The target is the UmuC domain of DNA polymerase IV from Clostridium perfringens.

Target sequence: IIHIDMDAFYASIEQRDNPKYKGKPLIVGGDPNRRGVVATCSYEARKYGIHSAMPSLTAYKLCPKAIFIRPRMEVYKKVSRQVMNILNEYSNIVEPLSLDEAFVDVSKSKRCKGSATLIALEIKERIFKEVGLTASAGVSFNKFLAKMASDFRKPDGITVITEENSKDFIRKLPIGKFFGVG

Starting nanobody (VHH), numbered sequentially along the chain: EVQLLESGGGEVQPGGSLRLSCAASGFTFSKSVMSWYRQAPGKQREWVSTILSDGSTNYAESVKGRFTISRDNAKNTLYLQMSSLRAEDTAVYYCAADEPDPPGILIILLRNPFYWGQGTLVTVKP

In silico complex, binder last:
């Protein structure tokens, strides 16, 4: 199982499409003056402690120089389809979770000599070359661990958790992550 | 201190061959994921090939069938055998390494690897 999770999806699309936003703290979301929330923010903004679902006013207070823009959902949906089309080339079993993440069951794939790790690497490189965006991947024997693995090293990482190492990895997780809620 | 030192670059005619080497020290080479990248003048650095600790390999489409990545864990050395070289292969070639961290996580592969070499220039002359 591979879990693919696009890095700061909405913000990365905006930075790809508008070079003036590159390298800057960018927040995609609702108006801080109208009780909006952060949908996605660039990695530059995350250095100030800003994250998804944060009230936009709070994000403004953390980084007043951040650029706030409204989502362009039709663009994000189009980019998501491009990514999913790449994933479908590697498996008949692709389970999208959202516009920016999916599970890919590669257990029957002959690509890369059946190595899920090498398949994940190839997928990330194709997304980068063909879509212009980066993604993080988690590789494991089940969906739960694959999803946890993809969050372990972001951005632009691949984390592999084997059956042999899974107990050590689980023991290192905060208890809150175990239940999937905080 | 981690060091990656590439060698074996030079000038070659189209269709020719070169073998690049990367001597590694300062980390556990046998458990690492090793990669080659290249950067042509005025272009972004691009991925060329990766070899996992178990010897499994993958290649960029542009080099499949012409380049072979290999490793010698006893000598802590990574290799890239290049054949049927073309003008578009002209670039500075970089050795890169990713080491598992923390213990208990097998492989972490990053587009921006933990360690980079200084690069070796390969020029394919017309």
């Amino acid at each position: 199982i591979i879990h693919i999770d696009m890095d700061a999806f909405y913000a990365s699309i905006e930075q790809r499409d508008n070079p003036k936003y590159k390298g800057k703290p960018l927040i995609v979301g609702g108006d801080p003056n109208r009780r909006g929330v952060v949908a996605t923010c660039s990695y530059e903004a995350r250095k100030y402690g800003i994250h998804s679902a944060m009230p936009s006013l709070t994000a403004y207070k953390l980084c007043p120089k951040a650029i706030f823009i409204r989502p362009r959902m039709e663009v994000y949906k189009k980019v998501s389809r491009q990514v999913m089309n790449i994933l479908n080339e590697y498996s008949n079993i692709v389970e999208p979770l959202s516009l920016d993440e999916a599970f890919v069951d590669v257990s029957k794939s002959k690509r890369c000599k059946g190595s899920a790790t090498l398949i994940a690497l190839e997928i990330k490189e194709r997304i980068f070359k063909e879509v212009g965006l980066t993604a993080s991947a988690g590789v494991s024997f089940n969906k739960f661990l694959a999803k946890m693995a993809s969050d372990f090293r972001k951005p632009d990482g691949i984390t592999v958790i084997t059956e042999e190492n899974s107990k050590d990895f689980i023991r290192k997780l905060p208890i809150g992550k175990f239940f999937g809620v905080g | 201190e981690v060091q990656l030192l590439e060698s074996g670059g030079g000038e070659v005619q189209p269709g020719g061959s070169l073998r690049l080497s990367c001597a590694a020290s300062g980390f556990t080479f046998s458990k690492s994921v090793m990669s080659w990248y290249r950067q042509a003048p005025g272009k972004q650095r691009e991925w060329v090939s990766t070899i996992l600790s178990d010897g499994s390999t993958n290649y960029a489409e542009s080099v499949k069938g012409r380049f072979t990545i290999s490793r010698d864990n006893a000598k802590n050395t990574l290799y890239l055998q290049m054949s049927s070289l073309r003008a578009e292969d002209t670039a500075v070639y970089y050795c890169a390494a990713d080491e598992p961290d923390p213990p208990g996580i097998l492989i972490i592969l990053l587009r921006n690897p933990f360690y980079w070499g200084q690069g070796t220039l390969v020029t394919v002359k017309p």

Everything said here about structures and binding comes from computational prediction, and none of it has been measured.

## Step 1: N58K+P103Y+I107Y

With N58K+P103Y+I107Y, the binder is predicted to bind the target just as poorly as before. The starting design has no reliable placement on the target, and a lysine in CDR2 plus two tyrosines in CDR3 do not give it one. The start remains the current lead.

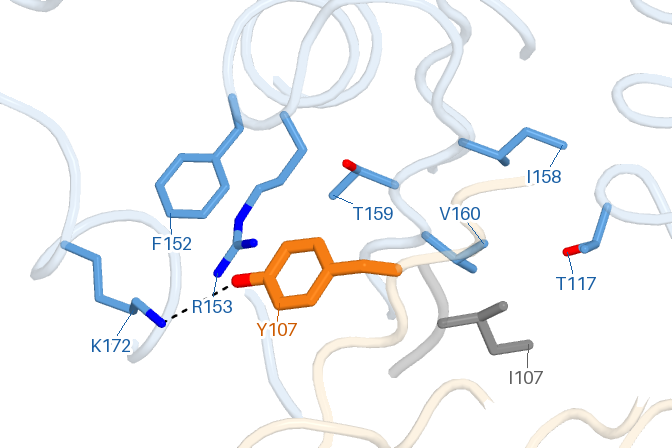
Binder I107Y near target F152, R153 and T159, with the old side chain gray, the new one orange and target residues blue. These views use one predicted model apiece and draw its polar contacts as dashes; the text goes by what most predictions agree on, which may be fewer bonds.

## Step 2: R111F

Put simply, R111F leaves predicted binding as poor as it was. This CDR3 substitution trades a positive charge for an aromatic ring, but the complex stays too uncertain to read contacts from, and the change is dropped.

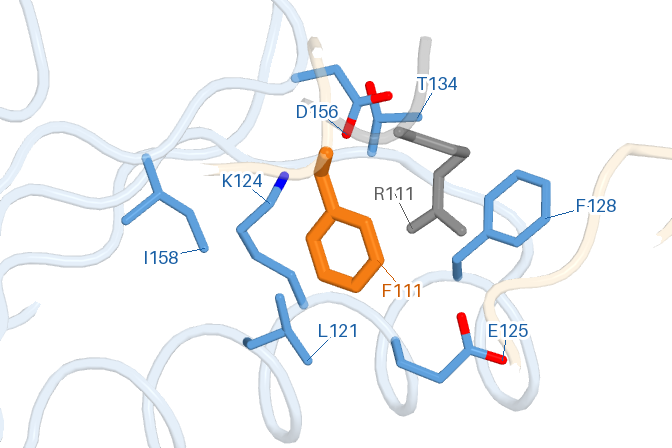
Binder R111F with target K124, E125, F128 and D156.

## Step 3: G104L+I107L+I108Q

The G104L+I107L+I108Q variant, modelled in complex with the target, is seemingly no better than the start. CDR3 loses a flexible glycine and gains a polar glutamine, with a conservative swap between them, yet finds no definite site.

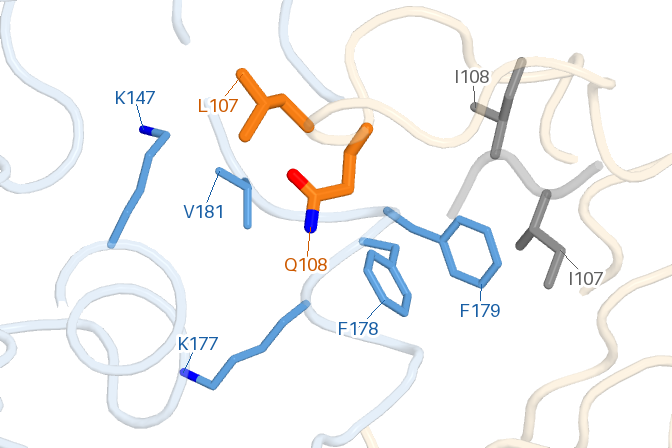
Binder I108Q and I107L near target K147, F178 and F179, with the old binder laid onto the new pose.

## Step 4: S56R+N58L

With S56R+N58L, the binder may well bind as poorly as before, going by the prediction. A long cationic side chain and a hydrophobic one in CDR2 are not enough to settle its position, so the current lead is unchanged.

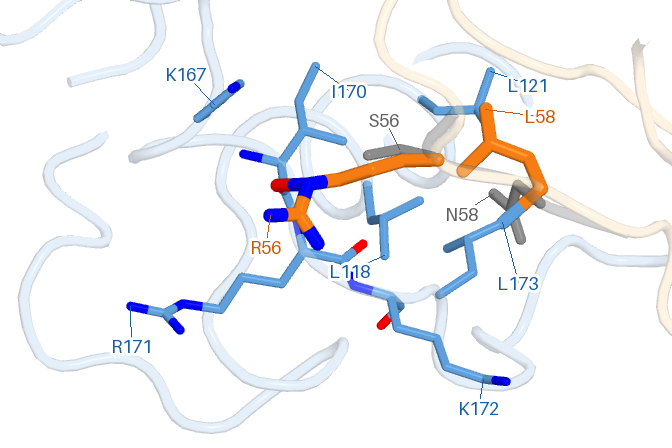
Binder N58L and S56R with target L118, L121, R171 and K172, the old binder superimposed on the new pose.

## Step 5: N112H

In short, N112H is not expected to make this binder stick any more tightly. Replacing an amide with an imidazole late in CDR3 leaves the binding mode unresolved.

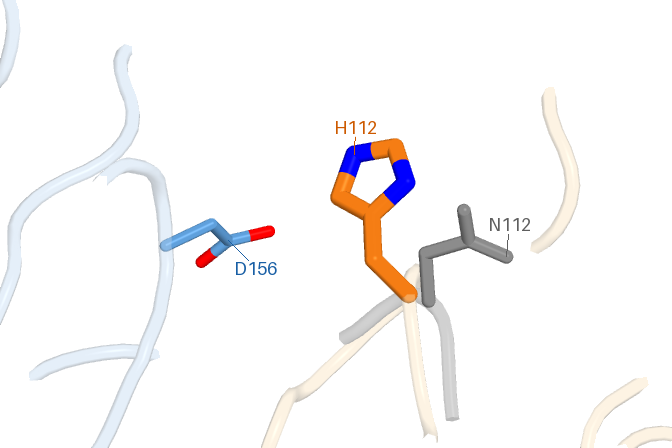
Binder N112H beside target D156.

## Step 6: I107P+I108M+L109V

Modelled with the target, the I107P+I108M+L109V variant looks as poor as the start. This CDR3 stretch stays nonpolar, while proline restricts its backbone and removes a hydrogen bond donor. No trustworthy interface emerges.

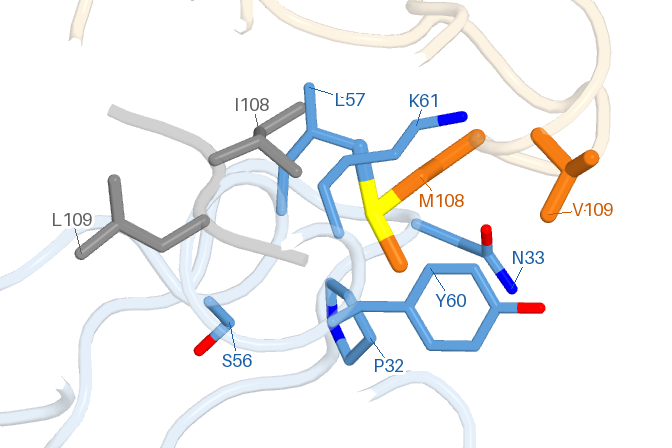
Binder I108M and L109V near target P32, L57 and Y60, with the old binder laid onto the new pose.

## Step 7: I105Y

With I105Y, the binder is predicted to bind no more avidly than the start. The larger, hydroxyl-bearing side chain in CDR3 leaves its placement in doubt.

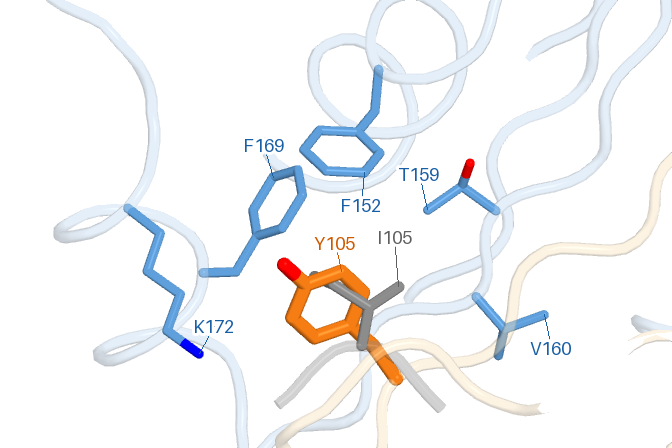
Binder I105Y with target F152, F169 and K172.

## Step 8: I105F+I107R

Put simply, I105F+I107R makes no difference to the poor predicted binding. An aromatic ring and a positive charge in CDR3 yield no contacts firm enough to interpret, and the start is still the current lead.

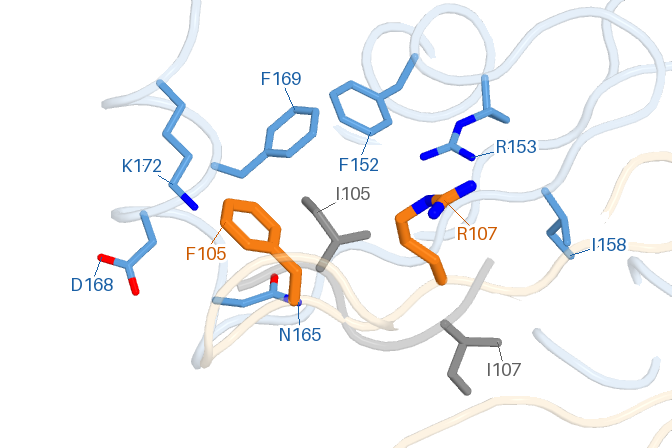
Binder I105F and I107R with target F152, R153, D168 and F169.

## Step 9: S56R+N58L+P103S

The S56R+N58L+P103S variant, modelled in complex with the target, is seemingly a far stronger binder, and it becomes the current lead. Where the start has no dependable pose, this design has a defined one. In CDR2, R56 hydrogen bonds to the backbone of target K113 and lies against K113 and S115. Binder L58 meets target L118, L121 and E122, a helical surface whose two leucines suit a nonpolar partner. In CDR3, S103 rests against target D168.

Step 4 has the same CDR2 pair, so P103S makes the difference in this background. Its modest contact hardly explains so large a gain, and a plausible inference is that serine lets CDR3 adopt a shape that proline hinders. Removing proline is not always enough, though: P103Y, with different partners in step 1, brings no improvement.

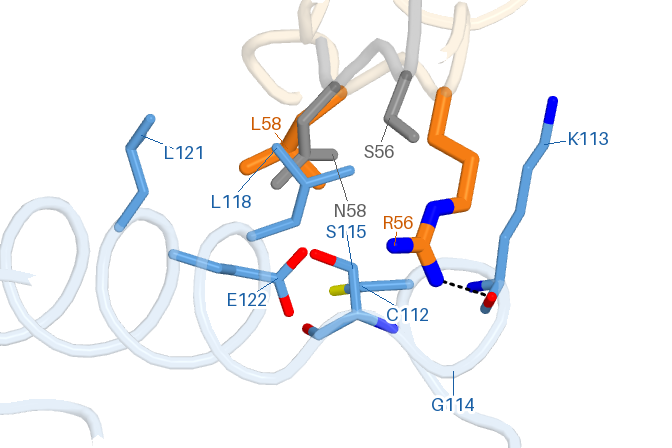
Binder N58L and S56R with target K113, S115, L118, L121 and E122.

## Step 10: L58T+S103D

With L58T+S103D, the binder is predicted to bind about as well as the current lead, which stays. Binder T58 gives up leucine's contact with target L121, but still touches L118 and E122 and adds a hydrogen bond to E122. Binder D103 gains a salt bridge with target K172 while sitting against the like-charged target D168. Elsewhere, binder E46 forms a salt bridge with target K129. The gains and costs may roughly cancel.

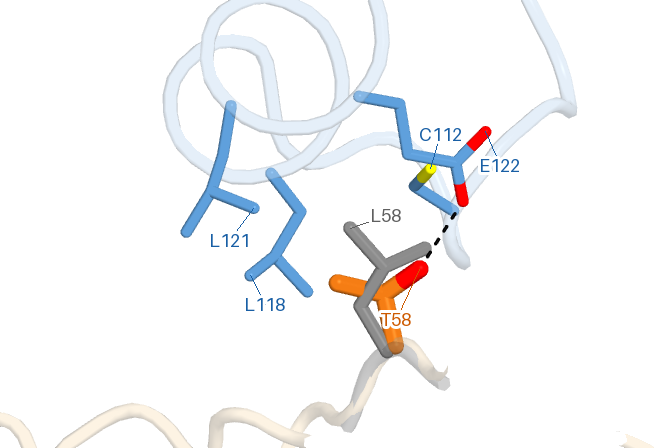
Binder L58T with target L118, L121 and E122.

## Step 11: D101Q+R111L

Put simply, D101Q+R111L is predicted to make this binder stick far less tightly, and it is dropped. In the current lead, binder D101 forms a salt bridge with target K172. Binder R111 pairs with target E125 and D156 and leans on F128, despite the positive charge of target K124 nearby.

With both CDR3 charges neutralized, the binder can no longer be placed reliably. The salt bridges probably help anchor the loop, but this pair cannot tell us which residue matters more.

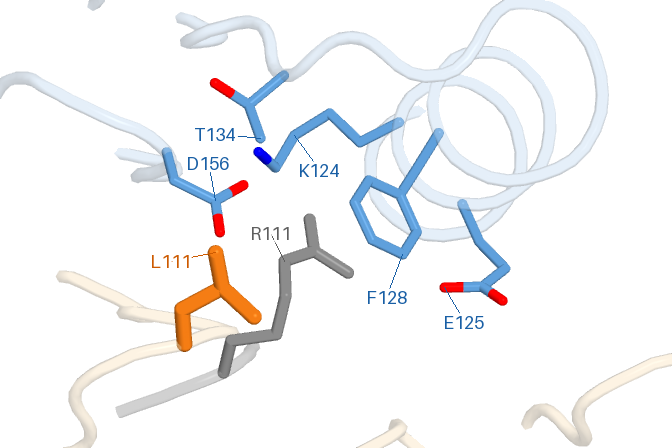
Binder R111L with target K124, E125, F128 and D156.

## Step 12: L109Y

The L109Y variant, modelled with the target, is seemingly a weaker binder, so L109 stays. This CDR3 leucine touches target R153, and tyrosine extends that contact to D156 and G157. Binder S103 also gains a hydrogen bond to target K172.

However, binder W47 and T50 lose target L121, and binder L58 loses target L118. The bulky ring may shift the nanobody away from this hydrophobic patch, at a cost that outweighs the local gains.

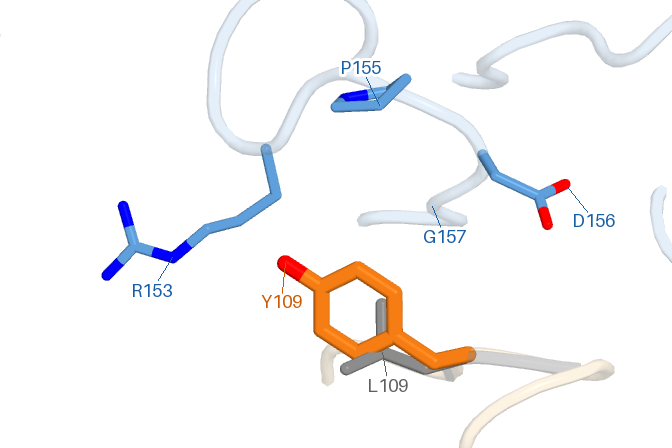
Binder L109Y with target R153, P155, D156 and G157.

## Step 13: R56S+L58S+L109G

With R56S+L58S+L109G, the binder may well bind much as before, according to the model, and the current lead is retained. Binder S56 loses arginine's contacts with target K113 and S115 and only grazes L118. Binder S58 keeps target L118, loses L121 and hydrogen bonds to E122. Binder G109 scarcely reaches target R153 and D156.

Meanwhile, binder N112 gains a backbone hydrogen bond to target R153, and binder I105 parts from target K172. The new polar contacts may compensate for the lost packing. Either way, none of the three replaced side chains appears indispensable.

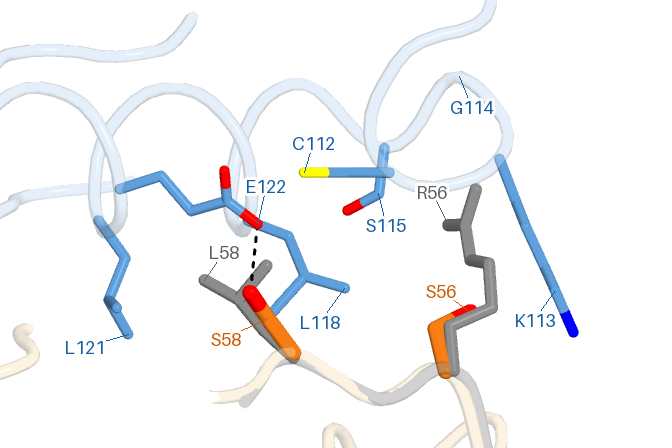
Binder L58S and R56S with target K113, S115, L118 and E122.

## Step 14: I107V+L110S

In short, I107V+L110S is expected to make this binder stick slightly more tightly, and both CDR3 substitutions join the current lead. Binder V107 keeps isoleucine's contacts with target F152 and R153 and adds T159. Binder S110 gives up leucine's contact with target L121 and instead lies against D156, where the two backbones form a hydrogen bond.

Smaller side chains may let the loop sit closer to the target strand and the loop leading into it. The small gain cannot be assigned to either substitution alone.

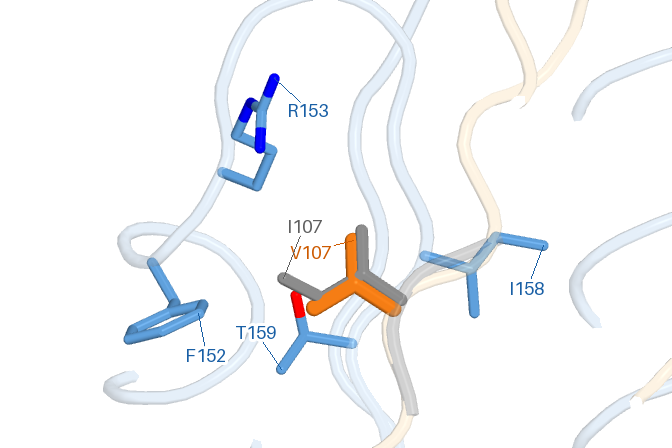
Binder I107V with target F152, R153, I158 and T159.

## Step 15: F114Q

The F114Q variant, modelled in complex with the target, is seemingly a stronger binder and becomes the current lead. Neither phenylalanine nor glutamine at this CDR3 position touches the target consistently, so the contacts do not explain the gain. An indirect effect on loop shape is one possibility.

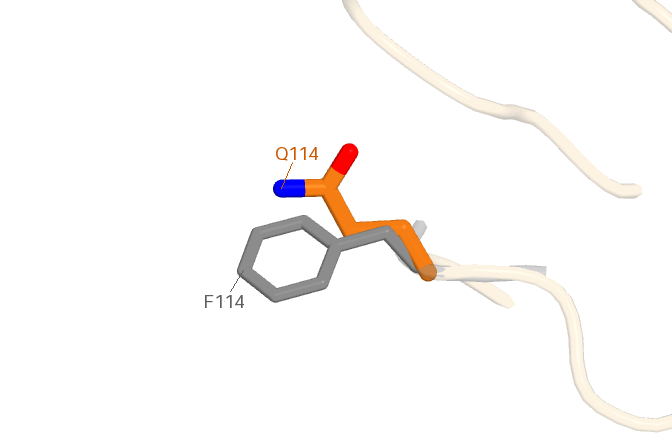
Binder F114Q, with no target residue close enough to be drawn.

## The final design and what the target favors

The best design overall carries S56R+N58L+P103S+I107V+L110S+F114Q. It is predicted to bind far better than the start, with moderate confidence in the modelled interface.

Final sequence: EVQLLESGGGEVQPGGSLRLSCAASGFTFSKSVMSWYRQAPGKQREWVSTILSDGRTLYAESVKGRFTISRDNAKNTLYLQMSSLRAEDTAVYYCAADEPDPSGILVILSRNPQYWGQGTLVTVKP

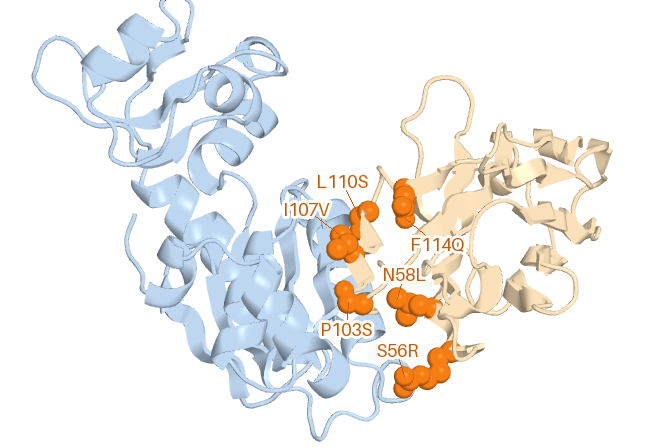
The whole final complex, with the target pale blue, the binder pale orange and side chains that differ from the start as orange spheres.

The predictions favor a CDR3 that runs alongside the target's strand, with binder L106, I108 and S110 making backbone hydrogen bonds to target V160, I158 and D156, respectively. Aliphatic side chains accompany that pairing: binder I105 against target I161 and F169, and binder V107 against target F152. Charged residues flank it, an acid at binder position 101 for target K172 and an arginine at binder position 111 for target E125 and D156.

A second patch covers target L118 and L121, using the binder's framework W47 and CDR2 residues T50, L52 and L58. In the combinations tried, binder position 58 also accepts a small hydroxyl side chain that hydrogen bonds to target E122, and positions 56 and 109 tolerate shortening.

On the binder, the predictions favor a small polar residue at 103 and glutamine over phenylalanine at 114. They argue against proline at 103, a bulky tyrosine at 109, and removing the charges at 101 and 111 together.